# Nanobody substitutions against an RHS repeat domain-containing protein

The target is an RHS repeat domain-containing protein from Ornithobacterium rhinotracheale.

Target sequence: MQEVFENGGVYEYQYNSKGLLIKKSMKISRHQEQTEEYKYDEEGRCVFKLTRFIDWVTDRKWSETEKYEFNEKGQKIKMISFFDTHQSKTRPDNDVFHDYTYDEKNGNLIRITQKNSQGETLKVENYTYDEDGNLIKENKRDGESEKEDIINYNYIYF

Starting nanobody, numbered sequentially along the chain: QVQLQESGGGLVQAGESLRLSCAASGGISSDYAMGWFRQAPGKEREFVASIRWLNGFTYAMDFVKGRFTISRDNSKNTLYLQMNSLKPEDTAVYYCAAATNWGRPPFINLYTYWGQGTQVTVSS

All structures and binding effects here are computed rather than measured, and may be mistaken.

## Where CDR2 and CDR3 meet the target

Problem: What does L54M+N109I do to the starting nanobody?

Solution: The mutant ranks far lower, and the starting design remains the running best. The binder's Leu54, in CDR2, rests against the target's Val96, Leu122 and Lys123, while Asn109 in CDR3 only grazes the target. The mutant has no reliable placement. Flexible methionine may fit less snugly than leucine, but either substitution could be responsible.

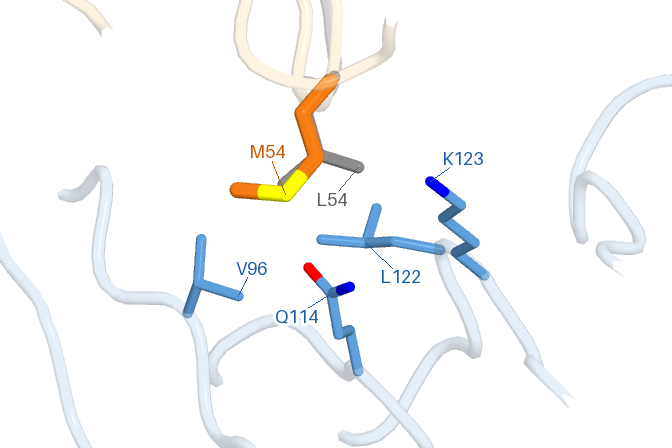
L54M overlaid on the earlier pose, with the old side chain gray, the new one orange and target Val96, Leu122 and Lys123 blue. These views use one predicted model apiece and draw its polar contacts as dashes; the discussion ignores those that don't recur across predictions.

Problem: How does P105F+T112V compare with the starting design?

Solution: It is a better predicted binder and becomes the running best. In CDR3, Pro105 touches the target's Phe53 and Trp62, whereas Phe105 lies against Trp62 alone, perhaps benefiting from ring-to-ring contact. Position 112 makes no lasting contact either way. The binder's Asp31 also gains a salt bridge to target Lys123, so the improvement has no single clear source.

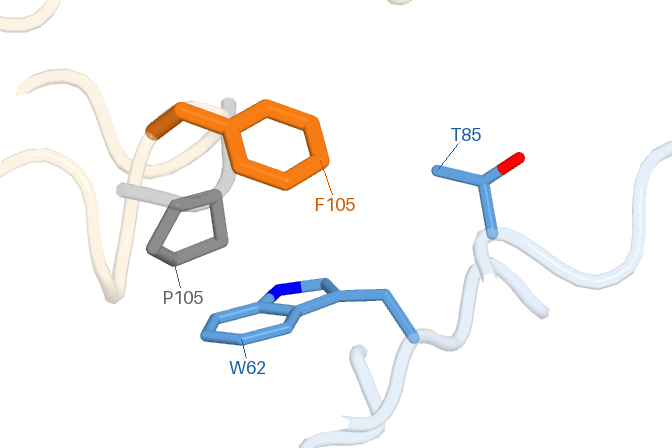
P105F beside target Trp62 and Thr85, with the old binder overlaid on the new pose.

Problem: What happens with F57L?

Solution: It underperforms the running best by a wide margin in silico. The binder's Phe57, in CDR2, covers the target's Phe83, Thr85 and Asn94, and with leucine the complex has no dependable pose. Losing the broad ring may leave too little contact, at least with CDR3 as it stands.

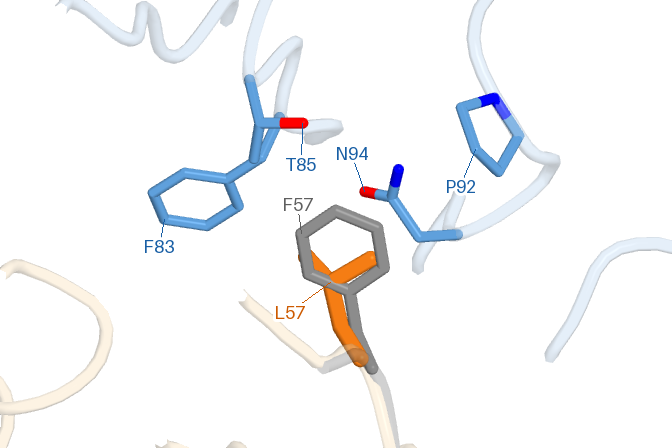
F57L overlaid on the earlier pose, near target Phe83, Thr85 and Asn94.

Problem: How does L54S+T100E+W102F fare?

Solution: This mutant ranks much worse and is set aside. Serine strips away most of the hydrocarbon that Leu54 presents to the target's Val96 and Leu122. In CDR3, phenylalanine shrinks Trp102, which leans on target Phe83, and glutamate adds charge at a position with no stable contact. No convincing pose emerges, and the blame cannot be apportioned.

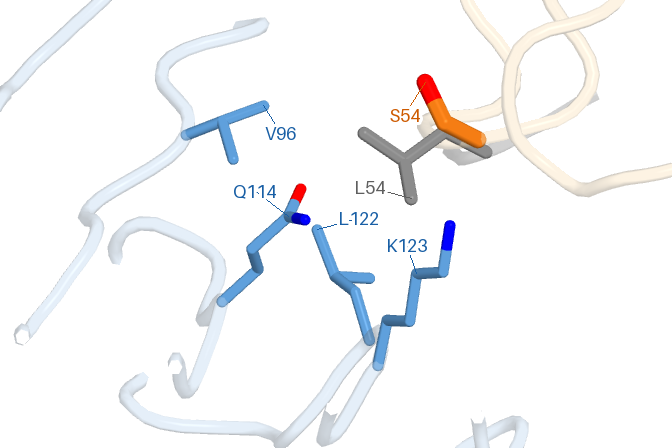
L54S overlaid on the earlier pose, near target Val96, Leu122 and Lys123.

Problem: What is the effect of F57L+R104Y+P106L?

Solution: The combination is predicted to boost binding, and all three substitutions enter the running best. The binder's Leu57 still reaches the target's Phe83 and Thr85. Pro106 only brushes the target, but Leu106 settles against its Phe53 and Arg60. Tyr104 gives up the arginine's hydrogen bond to target Gln34 and its contact with Trp62.

Since F57L alone ranks far lower, the CDR3 pair appears to compensate for it or accommodate it, possibly through the added nonpolar surface at 106.

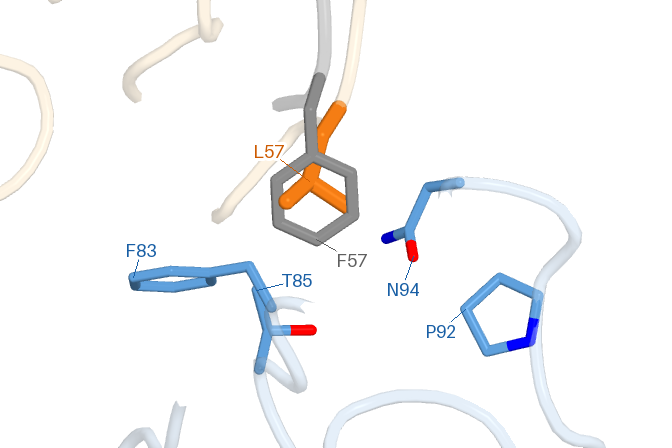
F57L beside target Phe83, Thr85 and Asn94.

## CDR3 and its surroundings

Problem: What follows from F107V?

Solution: The mutant ranks higher and takes over as the running best. The binder's Phe107 touches only Phe53 of the target at this stage, while Val107 meets both Ile28 and Phe53. The backbone of neighboring Leu106 gains a hydrogen bond to target Gln32. A compact nonpolar side chain probably lets the loop seat more closely.

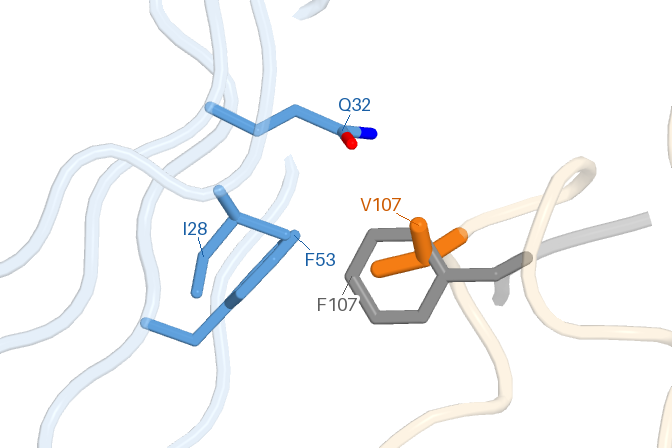
F107V beside target Ile28, Gln32 and Phe53.

Problem: How does L110I compare?

Solution: It is a poorer predicted binder, so leucine stays. This CDR3 residue trades contact with the target's Phe5 for contact with Val4, and a new hydrogen bond from binder Lys65 to the backbone of target Gln87 does not offset the change. Isoleucine branches nearer the backbone, which may keep it from reaching the ring.

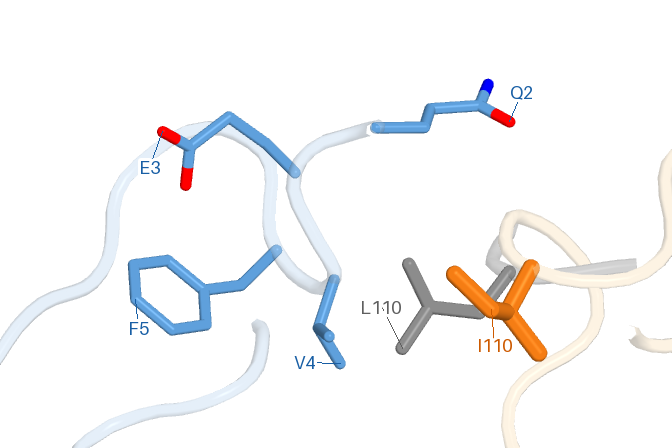
L110I beside target Val4 and Phe5.

Problem: What does W102Y do?

Solution: It is predicted to diminish binding sharply and is not kept. The binder's Trp102 and its tyrosine replacement both lie against the target's Phe83, so the contacts do not explain the drop. The larger indole may cover that surface better or help shape CDR3.

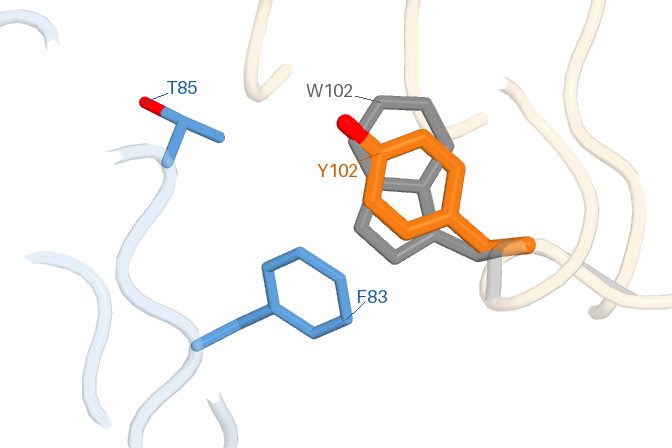
W102Y beside target Phe83 and Thr85.

Problem: Where does L54W+Y104I+L106R stand?

Solution: It ranks far below the running best, with no trustworthy pose. Tryptophan adds bulk against the target's Val96 and Leu122, and isoleucine removes the binder's Tyr104 ring, which now touches target Gln2. Arginine puts positive charge where Leu106 meets the target's Phe53 and Arg60. Crowding and repulsion are both plausible, but this mutant cannot separate them.

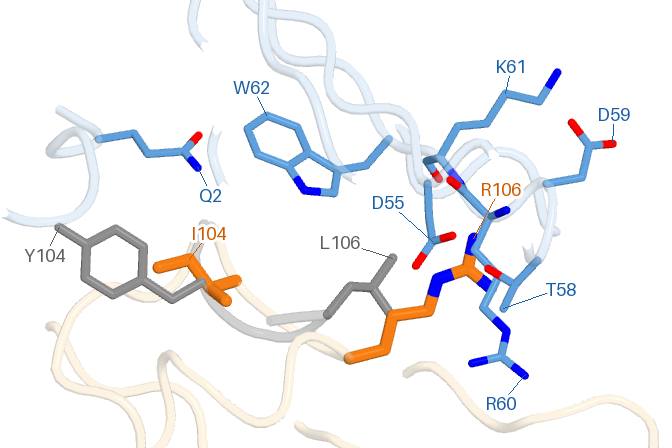
L106R+Y104I overlaid on the earlier pose, near target Gln2, Asp55, Arg60 and Trp62.

Problem: How does V107H fare?

Solution: It underperforms in silico, and the running best keeps valine. The binder's His107 retains the target's Phe53 but loses Ile28, and the backbone hydrogen bond from Leu106 to target Gln32 disappears. This resembles the arrangement with Phe107, suggesting that rings fit here less well than valine.

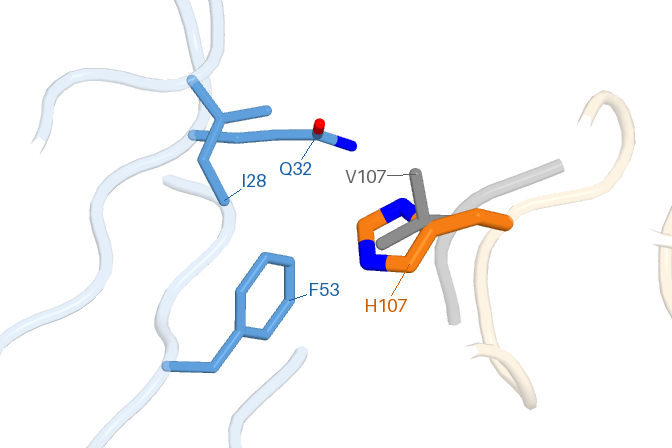
V107H beside target Ile28, Gln32 and Phe53.

Problem: What comes of W102V+L106E?

Solution: The result is a much poorer predicted binder, and it is dropped. The binder's Val102 hardly reaches the target's Phe83. Glu106 keeps contact with target Phe53 and forms a salt bridge with Arg60, but it also sits near the like-charged Asp55 and lacks the backbone bond to Gln32. Lost aromatic contact and repulsion could each outweigh the salt bridge.

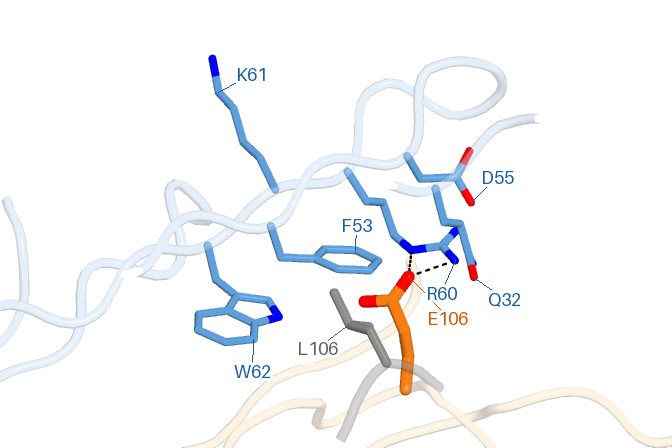
L106E beside target Phe53, Asp55 and Arg60.

## Contacts across the three loops

Problem: What does L54W do by itself?

Solution: The mutant ranks far worse, leaving the running best unchanged. The binder's Leu54 fits against the target's Val96 and Leu122, whereas tryptophan yields no credible complex. The indole is probably too bulky for this spot, and this substitution alone could account for the result of L54W+Y104I+L106R.

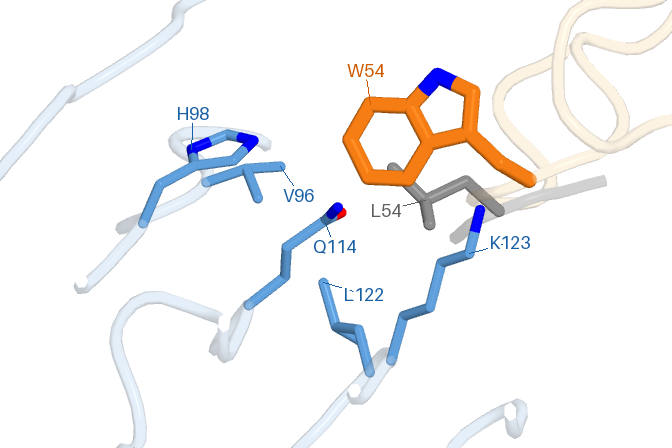
L54W overlaid on the earlier pose, near target Val96, His98 and Leu122.

Problem: How does Y104F+L110I perform?

Solution: It is predicted to diminish binding greatly, and neither substitution is adopted. Lacking the hydroxyl, the binder's residue 104 leaves the target's Gln2 for Met26, Ile28 and Gln34. Ile110 has no consistent partner, Val107 loses target Phe53, and Leu106 loses its bond to target Gln32. The drop exceeds that of L110I alone, so the relocated ring may be unseating the loop.

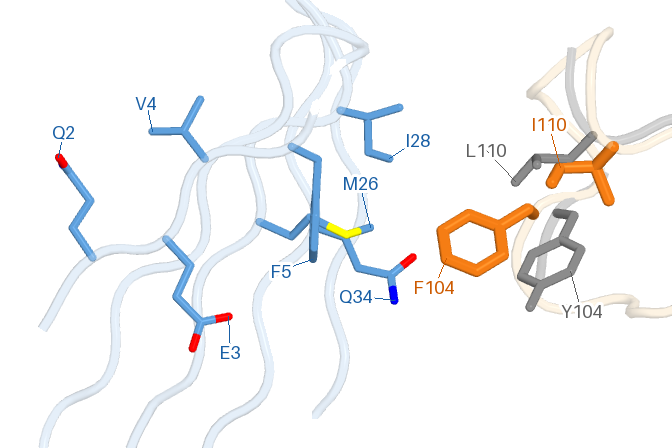
Y104F+L110I beside target Gln2, Phe5, Met26, Ile28 and Gln34.

Problem: What happens with L54V+Y59H+V107P?

Solution: The mutant ranks much lower and is discarded, with no well-defined pose. Valine shortens the binder's reach toward the target's Val96 and Leu122, and histidine replaces the CDR2 tyrosine lying on target Thr85 and Gln87. Proline constrains the CDR3 backbone beside target Ile28 and Phe53. Any of these could contribute.

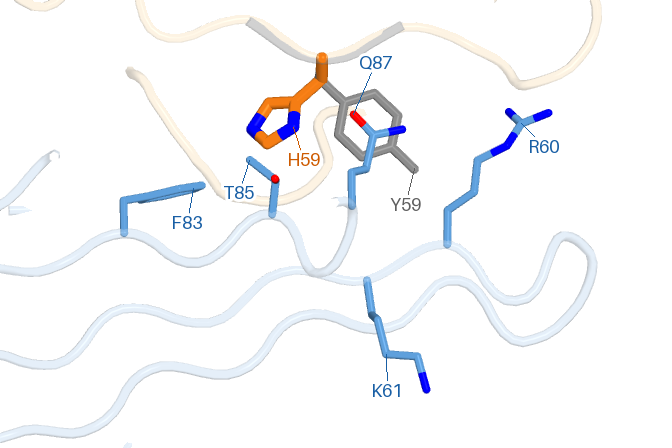
Y59H overlaid on the earlier pose, near target Phe83, Thr85 and Gln87.

Problem: What is the effect of S30A?

Solution: It ranks about level with the running best, which keeps its serine. The binder's Ser30, in CDR1, hydrogen-bonds to the target's Lys123 and Asp142, while alanine merely skims them. These bonds seem to add little, perhaps because water can satisfy the same groups.

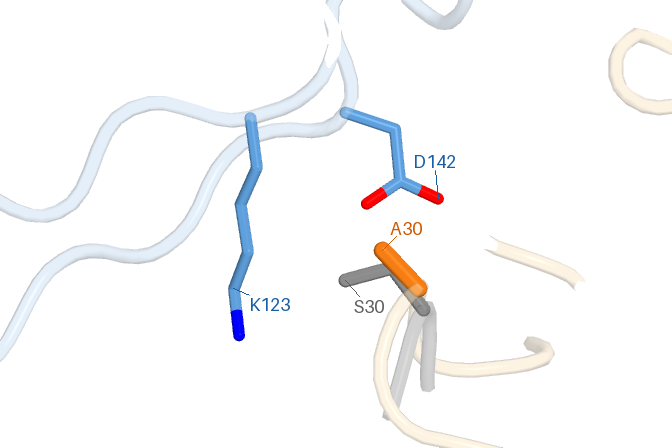
S30A beside target Lys123 and Asp142.

Problem: How does Y104P+V107R compare?

Solution: It underperforms heavily in silico and is not carried forward. Proline removes the binder's ring beside target Gln2 and may distort CDR3. Arginine brings a long, charged side chain to the target's nonpolar Ile28 and Phe53. The mutant cannot be placed with confidence, so their separate effects are unknown.

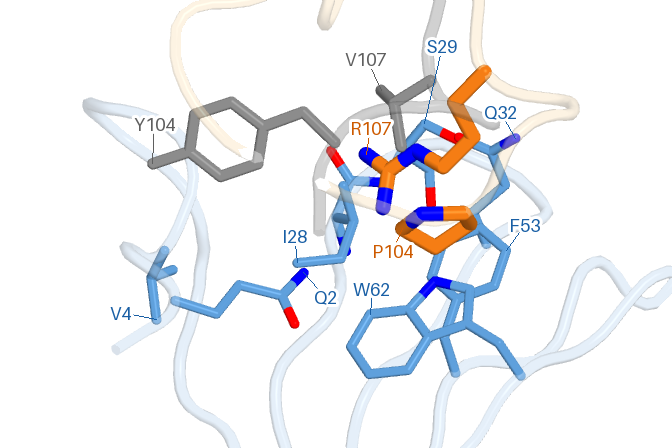
V107R+Y104P overlaid on the earlier pose, near target Gln2, Ile28 and Phe53.

## What the target wants from a binder

The best design overall carries F57L+R104Y+P105F+P106L+F107V+T112V. It ranks far higher than the start, and its interface is predicted with confidence.

Final sequence: QVQLQESGGGLVQAGESLRLSCAASGGISSDYAMGWFRQAPGKEREFVASIRWLNGLTYAMDFVKGRFTISRDNSKNTLYLQMNSLKPEDTAVYYCAAATNWGYFLVINLYVYWGQGTQVTVSS

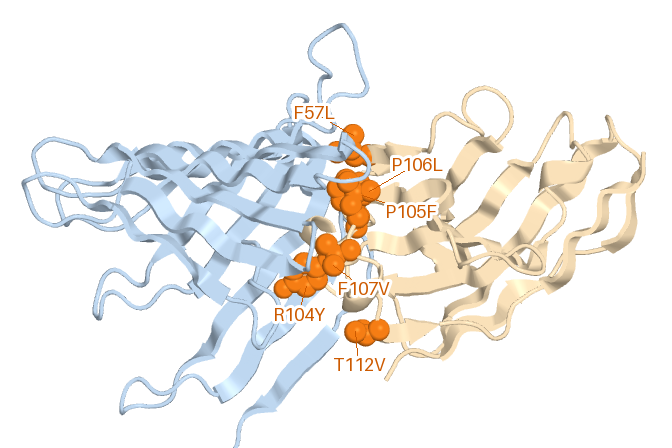
The final complex, with the target pale blue, the binder pale orange and side chains that differ from the start as orange spheres.

The predictions favor a largely nonpolar CDR3 lying across the target's strands. They prefer tryptophan at binder position 102 against target Phe83, compact valine at 107 against Ile28 and Phe53, and leucine at 110 against Phe5. Tyr104 by target Gln2, Phe105 on Trp62 and Phe83, and Leu106 on Phe53 and Arg60 complete the loop, though each arrives alongside other substitutions.

In CDR2, the predictions favor leucine at 54 against the target's Val96 and Leu122, since every mutant altering it loses a reliable pose. Leu57, beside target Phe83, Thr85 and Asn94, is supported only together with the changes at 104 and 106. In CDR1, the hydroxyl of Ser30 appears dispensable.

The computed rankings argue against tryptophan at 54, smaller residues at 102, rings at 107 and isoleucine at 110. Charge at 106 or 107 and proline at 104 or 107 also look unfavorable, although that evidence comes only from combined substitutions.